# Supplementary Note: Substitutions in a Nanobody Facing a RelE/StbE-Family Toxin

## The starting design and its site

The target was a bacterial toxin of the RelE/StbE addiction-module family, possibly a single domain of the full protein. Toxins of the RelE type are best known for cutting messenger RNA on the ribosome.

Target sequence: MKYRVDMNKEVRKFLHTHPEVSAKFISALEQIAQNPFDNALDIKKLQGQSHKYRLRIGKYRLLYEIIDEQILIYAYKAQSRGDVYK

The binder was a nanobody of 119 residues, numbered here sequentially along the chain.

Starting design: QVKLEESGGGLVQAGRSLRLSCAASEHLSNFALIGWFRQAPGKERESVAVIYNPLSFISYADSVKGRFTISRDNAKKTLYLQMNSLKPEDTAVYYCAAIPESDLDPMSWGQGTQVTVSS

Computed backbone of the complex, before any changes:
């Protein structure tokens, strides 16, 4: 069973403004939609939060959740790892 | 090596329409990304309308939503941009660009086609 993929407005804008990395994230999301837990992607479950995950590609990360009752992968945040300076 | 060739640009009055075409050297299903970008004088190149093949996502710049429509004809290996209600701010060189799905290589670009919208 293949999950559907959707994303919020902020993620869509991030992907639109970062076309090369966005192609990699979209390809990865398609792989996740086919096999949420059996793939070669750099994914970690977020501690303290059920059903939420982080996908990493290069210096960027995409946060998504799996909503089983809707058969849905929902990407809700995209960011650079490089914001170490406060 | 992907070859992309844009056509359909020109000079047009504000409020009118143009349709851009991009002929690709291979099937459009081979791309993870194919889309339209533009660069106005003195500005950075920006994404206008993009198709992401793996999930069939289509994304538009906020400034063109409701006015521009991206579409494709897979049999003709051709990508289109229908540009309605054109504004002087749409004046730019428009590029077709794509990223192959197989290796996610750097983006391949067409030569560009000039669109000039007069008031």
């Amino acid at each position: 069973m293949k999950y559907r993929v959707d994303m919020n407005k902020e993620v869509r804008k991030f992907l639109h403004t970062h076309p090369e990395v966005s192609a990699k994230f979209i390809s990865a999301l398609e792989q996740i939609a086919q096999n949420p837990f059996d793939n070669a992607l750099d994914i970690k479950k977020l501690q303290g939060q059920s059903h939420k995950y982080r996908l990493r590609i290069g210096k960027y990360r995409l946060l998504y959740e799996i909503i089983d009752e809707q058969i849905l992968i929902y990407a809700y945040k995209a960011q650079s790892r490089g914001d170490v300076y406060k | 090596q992907v070859k992309l060739e844009e056509s359909g640009g020109g000079l047009v009055q504000a409020g009118r329409s143009l349709r851009l075409s991009c002929a690709a050297s291979e099937h459009l299903s081979n791309f993870a990304l194919i889309g339209w970008f533009r660069q106005a004088p003195g500005k950075e190149r920006e994404s206008v309308a993009v198709i992401y093949n793996p999930l069939s996502f289509i994304s538009y710049a906020d400034s063109v939503k409701g006015r521009f429509t991206i579409s494709r004809d897979n049999a003709k290996k051709t990508l289109y941009l229908q540009m309605n209600s054109l504004k002087p701010e749409d004046t730019a060189v428009y590029y077709c660009a794509a990223i192959p799905e197989s290796d996610l290589d750097p983006m391949s670009w067409g030569q560009g086609t000039q669109v000039t919208v007069s008031s």

Everything below about structure and binding was computed by prediction; none of it was measured in a laboratory.

In the starting model, CDR2 carried most of the contact. The binder's Leu55 lay against the target's Val5, Ile26, Leu29 and Glu30, and Phe57 against Met7 and Ile26. Tyr52 packed on Ser22, Ala23 and Ile26 and hydrogen-bonded to Ser22 and to the backbone of Leu15. Pro54 covered Ile26, Ser27 and Glu30. Ser59 hydrogen-bonded to His16, which the framework residues Ser47 and Ala61 also held. Around this core, Leu33 of CDR1 touched Pro19 and Ala23, Phe37 and Met107 touched Pro19, and in CDR3 Ile99 met Glu20 and Leu104 met Lys24.

## CDR2 across the target's helices and strands

Trial 1 placed aspartate at Tyr52 and leucine at Ser59, both in CDR2. Tyr52 had packed on Ser22, Ala23 and Ile26 and hydrogen-bonded to Ser22 and the Leu15 backbone; Ser59 had hydrogen-bonded to His16. The pair was predicted to be strongly harmful, and the starting design remained the working design. The variant's model was too uncertain to read contacts from. A small, charged aspartate probably could not replace an aromatic ring beside Ala23 and Ile26, though the share of each substitution is unknown.

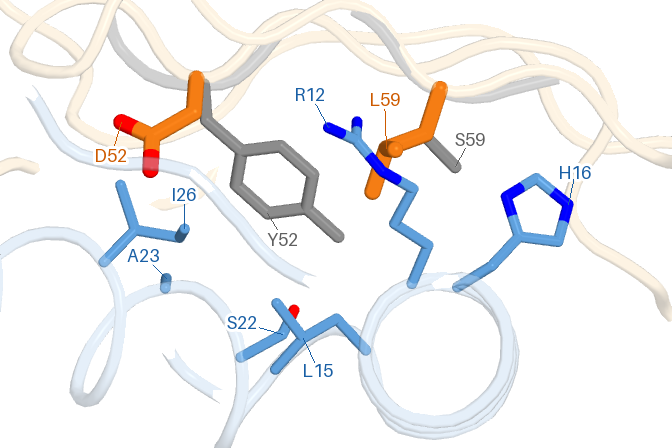
Aspartate in place of Tyr52 and leucine in place of Ser59 (old side chains gray, new ones orange), laid onto the earlier pose near the target's Leu15, His16, Ser22 and Ile26 (blue). The close-ups each come from a single predicted structure, whose polar contacts are dashed; the description keeps to bonds found in a majority of the models.

Trial 2 put tyrosine in place of Leu55 and again leucine in place of Ser59. Leu55 had filled a patch formed by Val5, Ile26, Leu29 and Glu30, while Ser59 had bonded to His16. This variant underperformed the working design in silico and was set aside. Tyr55 kept only Glu30, whereas Leu59 packed on Arg12, Leu15 and His16. The bulkier, more polar tyrosine may have suited the greasy patch poorly, but the two changes were not separated.

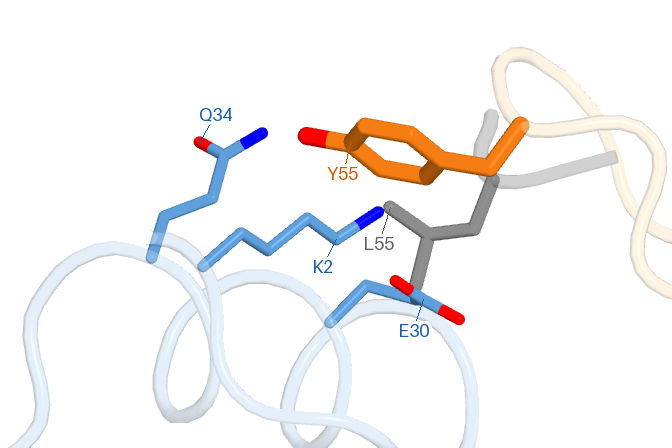
Tyrosine in place of Leu55, with the old binder laid onto the new pose, near the target's Lys2, Glu30 and Gln34.

Trial 3 combined tyrosine in place of Phe57 with asparagine in place of Asp105 in CDR3. Phe57 had packed on Met7 and Ile26; Asp105 had no steady partner on the target. The pair was predicted to improve binding and became the working design. Tyr57 kept both contacts and added Arg12, and the backbone of Leu55 gained a hydrogen bond to Glu30. Asn105 still had no steady contact. Tyrosine keeps the aromatic ring and adds a polar hydroxyl, which plausibly suits a spot that is part greasy and part charged.

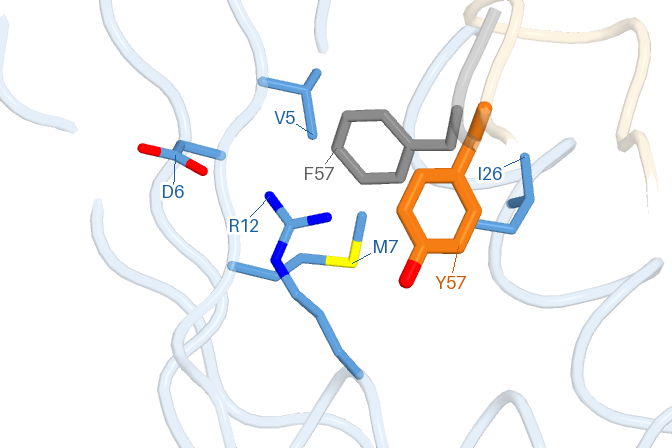
Tyrosine in place of Phe57, near the target's Met7, Arg12 and Ile26.

Trial 4 tested isoleucine in place of Leu55, which now packed on Val5, Ile26 and Glu30 while its backbone bonded to Glu30. This single substitution was predicted to impair binding severely, so the leucine stayed. Ile55 held Ile26 and Glu30 but lost Val5 and the backbone bond, and neighboring Pro54 and Tyr57 each let go of Ile26. The two side chains are equally greasy, so the difference probably lies in isoleucine's branched shape.

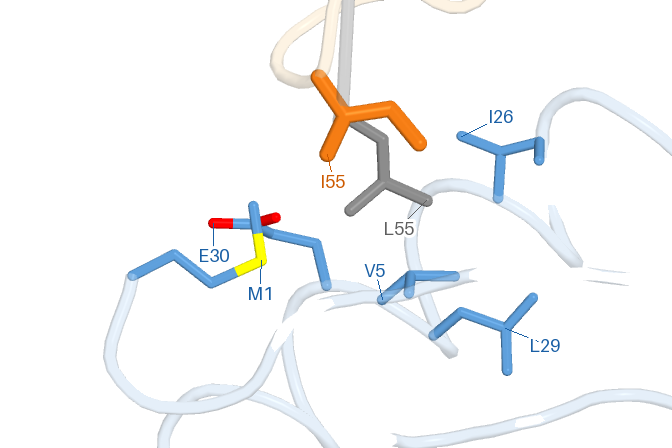
Isoleucine in place of Leu55, near the target's Val5, Ile26, Leu29 and Glu30.

In trial 5, histidine took the place of Tyr52, which was bonded to Ser22 and packed on Ser22, Ala23 and Ile26. The change outperformed the working design in silico and was carried forward. His52 retained the Ser22 bond and its packing on Ser22 and Ile26, but gave up Ala23. Elsewhere Leu55 regained Leu29 and Ser59 packed on His16, while Ala61 lost its packing there. These small shifts do not clearly explain the gain.

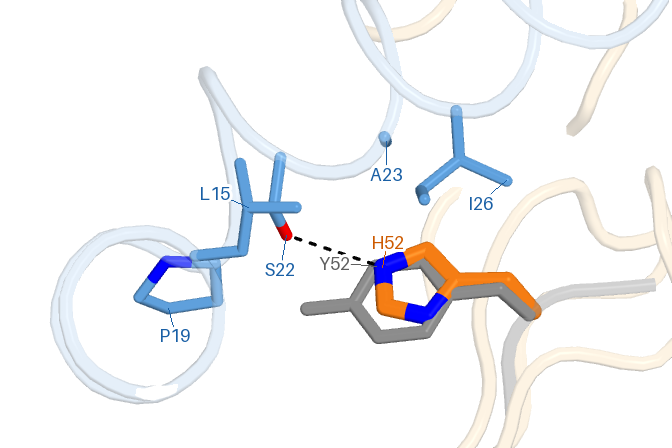
Histidine in place of Tyr52, near the target's Ser22, Ala23 and Ile26.

Trial 6 returned phenylalanine to position 57, in place of a tyrosine that packed on Met7, Arg12 and Ile26. It was predicted to impair binding, and Tyr57 was kept. Phe57 held all three contacts and even added Leu15, but His52 slid off Ser22 and Ile26 onto Leu15, though its bond to Ser22 remained. Since only the hydroxyl was removed, the result suggests that this polar group matters beside Arg12.

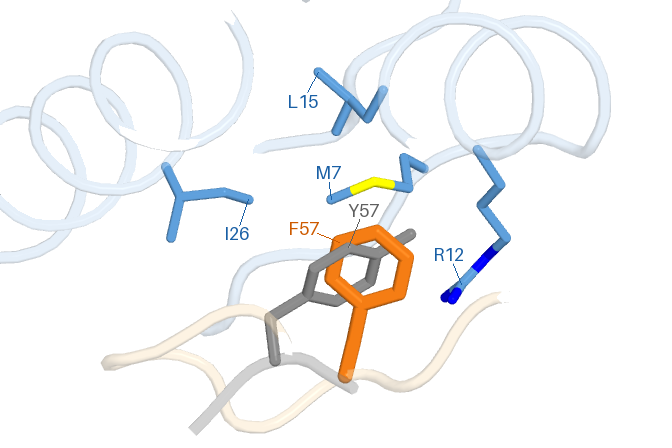
Phenylalanine in place of Tyr57, near the target's Met7, Arg12, Leu15 and Ile26.

Trial 7 joined serine in place of Pro54 to arginine in place of Tyr57. Pro54 had covered Ile26, Ser27 and Glu30; Tyr57 had covered Met7, Arg12 and Ile26. Together they were predicted to be very harmful, and neither was kept. No trustworthy placement emerged for the new side chains. One likely problem is that arginine would bring a second positive charge towards Arg12.

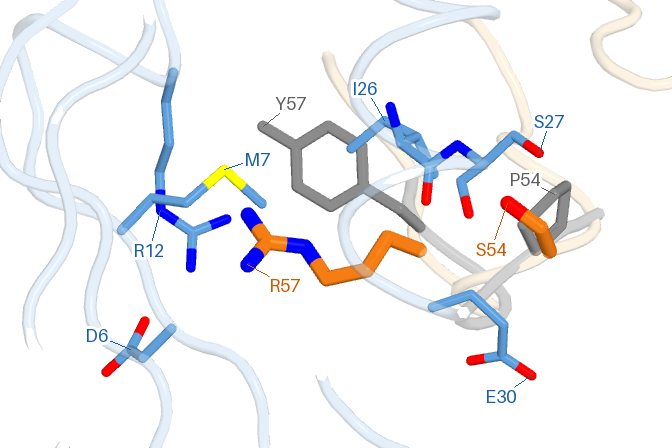
Serine in place of Pro54 and arginine in place of Tyr57, laid onto the earlier pose near the target's Met7, Arg12, Ile26 and Glu30.

## CDR3 beside Glu20 and Lys24

Trial 8 moved to CDR3, with valine in place of Ile99 and arginine in place of Pro106. Ile99 had packed on Glu20, which Pro106 only grazed. The pair was predicted to be helpful and entered the working design. Val99 now packed on Ala23, Arg106 found no steady partner, and nearby Asn105 gained a hydrogen bond to Lys24. Some contacts went missing: Leu33 and Met107 both left Pro19, and Leu55 left Leu29. The new polar bond to Lys24 may have helped, but neither substitution can be credited alone.

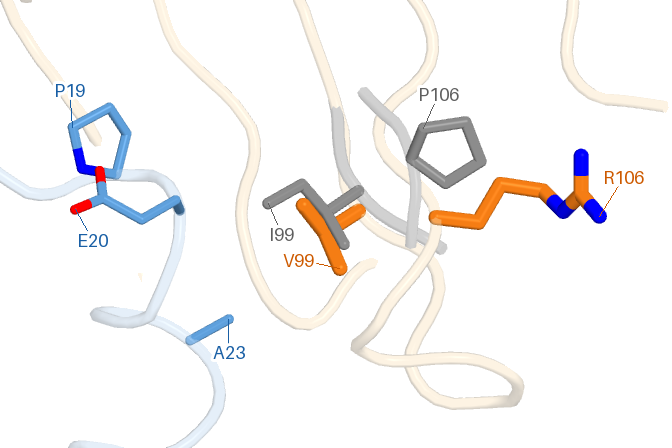
Valine in place of Ile99 and arginine in place of Pro106, near the target's Pro19, Glu20 and Ala23.

## The CDR2 turn over Ile26 and Glu30

Trial 9 put alanine in place of Pro54, which packed on Ile26, Ser27 and Glu30. The substitution was predicted to be harmless, neither better nor worse in any meaningful way, and the working design kept its proline. Ala54 still touched Ile26 and Glu30 but not Ser27, and His52 lost its bond to Ser22. A small, nonpolar side chain seems to be enough here.

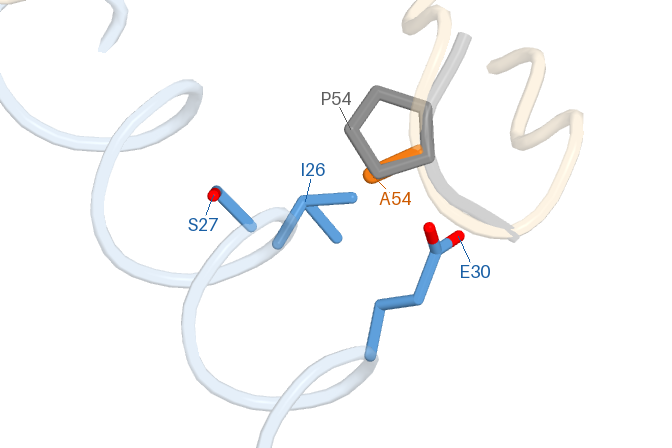
Alanine in place of Pro54, near the target's Ile26, Ser27 and Glu30.

Trial 10 paired arginine in place of Leu55 with histidine in place of Tyr57. The leucine packed on Val5, Ile26 and Glu30, with its backbone bonded to Glu30; the tyrosine packed on Met7, Arg12 and Ile26. The double change was predicted to impair binding severely and was dropped. Arg55 formed a salt bridge with Glu30 but sat close to the like-charged Lys2, and His57 kept only a hydrogen bond to Arg12. The new polar links probably did not repay the lost greasy packing.

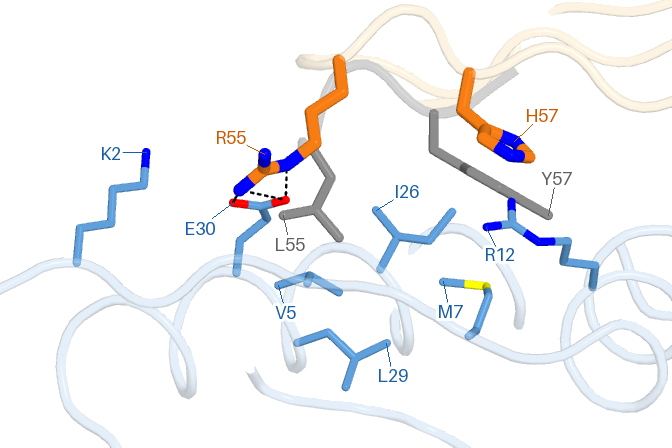
Arginine in place of Leu55 and histidine in place of Tyr57, near the target's Lys2, Val5, Arg12, Ile26 and Glu30.

## From His16 to Lys24

Trial 11 introduced aspartate in place of Ser59 and valine in place of Leu104. Ser59 bonded to and packed on His16, and Leu104 in CDR3 packed on Lys24. The variant greatly underperformed the working design in silico and was not adopted. Its contacts could not be modelled with confidence, so they offer no explanation and no way to divide the blame.

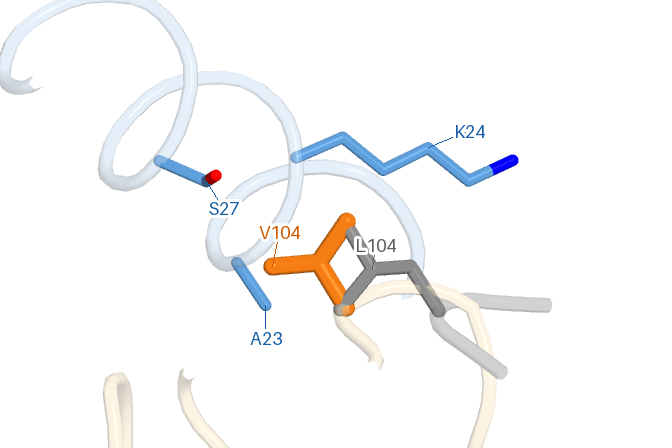
Valine in place of Leu104, near the target's Ala23, Lys24 and Ser27.

Trial 12 set arginine in place of Pro54 and serine in place of Tyr57. Pro54 covered Ile26, Ser27 and Glu30, and Tyr57 covered Met7, Arg12 and Ile26. The combination was predicted to be harmful, and the working design stood. Arg54 kept every proline contact and added a hydrogen bond to Ser27 and a salt bridge with Glu30. Ser57, however, reached nothing steadily, and Leu55 lost its packing on Val5 and Glu30. Serine was probably too small to stand in for tyrosine.

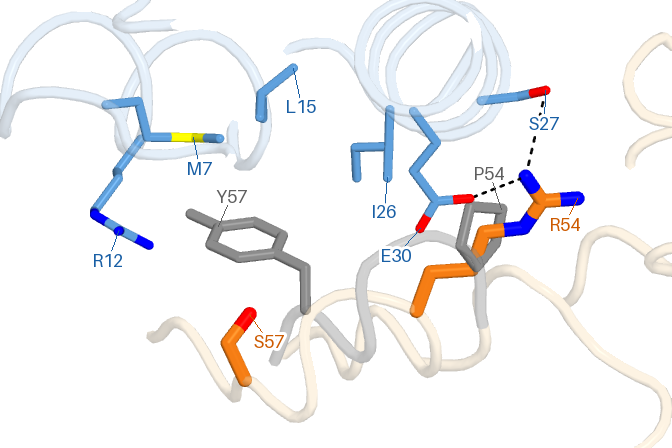
Arginine in place of Pro54 and serine in place of Tyr57, near the target's Met7, Arg12, Ile26, Ser27 and Glu30.

Trial 13 changed only Leu104, putting phenylalanine where the leucine had packed on Lys24. It was predicted to be highly detrimental to binding, and Leu104 was retained. The new ring had no reliable position in the model; its greater bulk may not fit.

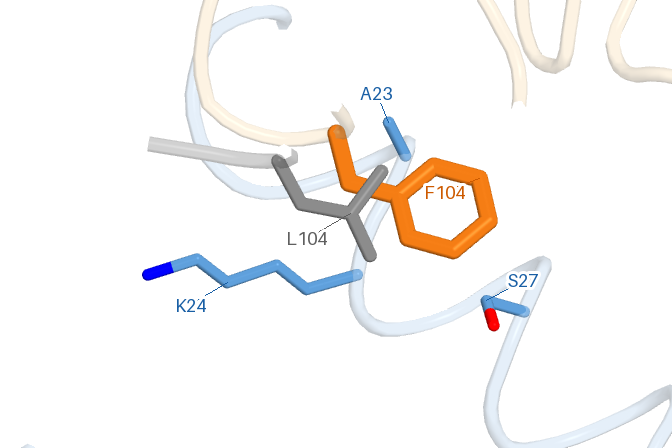
Phenylalanine in place of Leu104, near the target's Ala23, Lys24 and Ser27.

Trial 14 placed isoleucine at Leu33 in CDR1 and aspartate at Asn105. Leu33 packed on Ala23, and Asn105 hydrogen-bonded to Lys24. The pair was predicted to impair binding badly, and both original residues stayed. Yet Ile33 touched Pro19 as well as Ala23, and Asp105 formed a salt bridge with Lys24. Losses appeared in CDR2, where His52 let go of Ser22 and Pro54 of Ser27. The local contacts do not account for so large a drop.

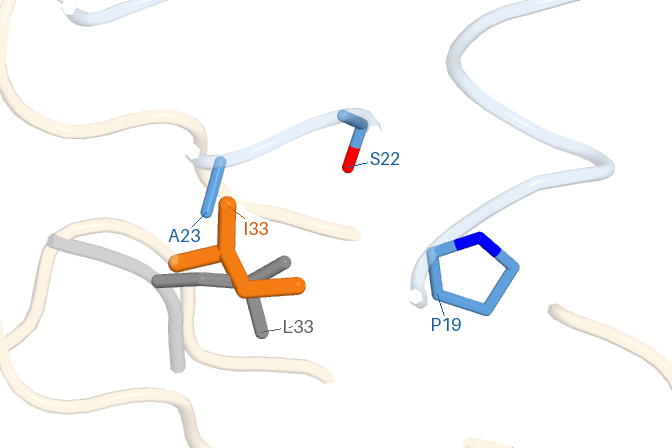
Isoleucine in place of Leu33, near the target's Pro19, Ser22 and Ala23.

## Positions 52, 54 and 55 against the helix

Trial 15 restored tyrosine in place of His52 and put alanine in place of Pro54. His52 bonded to Ser22 and packed on Ser22 and Ile26; Pro54 covered Ile26, Ser27 and Glu30. Together they were predicted to improve binding and became the working design. Tyr52 kept the histidine's contacts and regained Ala23, Ala54 held Ile26 and Glu30, and Tyr57 gained a hydrogen bond to Arg12. The larger aromatic ring may have helped by covering more surface, but tyrosine was not tested here without the alanine.

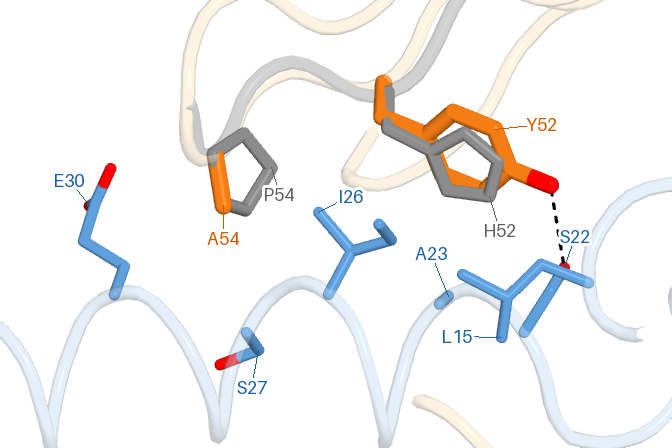
Tyrosine in place of His52 and alanine in place of Pro54, near the target's Ser22, Ala23, Ile26 and Glu30.

Trial 16 used valine in place of Leu55 and isoleucine in place of Asn105. Leu55 packed on Val5, Ile26 and Glu30, with its backbone bonded to Glu30, while Asn105 hydrogen-bonded to Lys24. The pair was predicted to be severely harmful, leaving the working design unchanged. No dependable contacts could be read. Valine is shorter than leucine, and isoleucine cannot form asparagine's side-chain hydrogen bond; either loss might contribute.

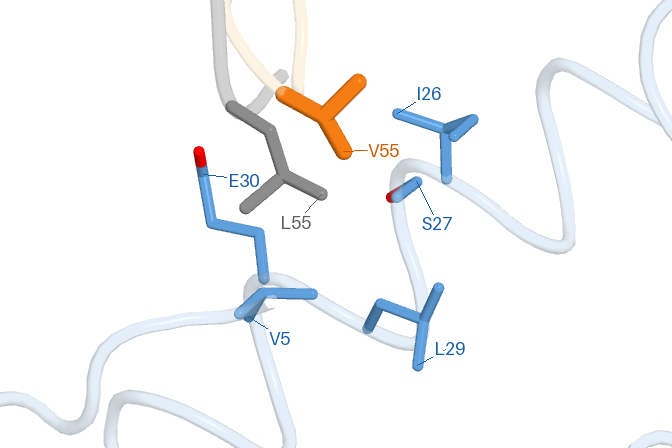
Valine in place of Leu55, laid onto the earlier pose near the target's Val5, Ile26, Leu29 and Glu30.

## What this target wants from a binder

The design from trial 15 was the overall best, predicted to bind far better than the start. It differed at five positions: Ala54, Tyr57, Val99, Asn105 and Arg106.

Final design: QVKLEESGGGLVQAGRSLRLSCAASEHLSNFALIGWFRQAPGKERESVAVIYNALSYISYADSVKGRFTISRDNAKKTLYLQMNSLKPEDTAVYYCAAVPESDLNRMSWGQGTQVTVSS

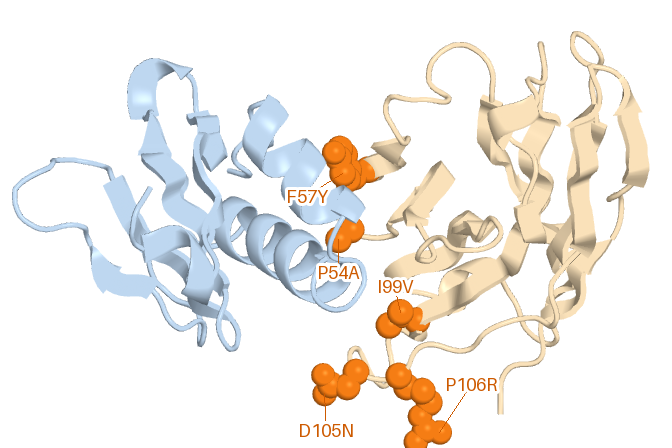
The whole final complex, with the target in pale blue, the binder in pale orange and the side chains that differ from the start as orange spheres.

The predictions favor a greasy CDR2 core with polar groups at its edges. Position 55 wants leucine against Val5, Ile26 and Glu30: isoleucine alone was strongly unfavorable, and tyrosine, arginine and valine all fared poorly in pairs. Position 57 wants tyrosine, an aromatic ring with a hydroxyl, beside Met7, Arg12 and Ile26; phenylalanine alone was worse, and arginine, histidine and serine sat in losing pairs.

Position 52 should carry a ring that can bond to Ser22. Tyrosine and histidine each appeared in improved designs, so the choice between them seems to depend on context, while aspartate is best avoided. Position 54 tolerates proline or alanine, and the extra polar bonds of arginine did not rescue its pair.

Serine at 59, bonded to His16, is the safer choice, though leucine and aspartate were tested only alongside other changes. Leucine at 104 should stay against Lys24, since phenylalanine alone was very unfavorable. Asparagine at 105 can also bond to Lys24, but its value was never isolated, nor were those of Leu33, Val99 and Arg106. Above all, a new salt bridge was no guarantee of a better prediction: each variant that modelled one still ranked below the working design.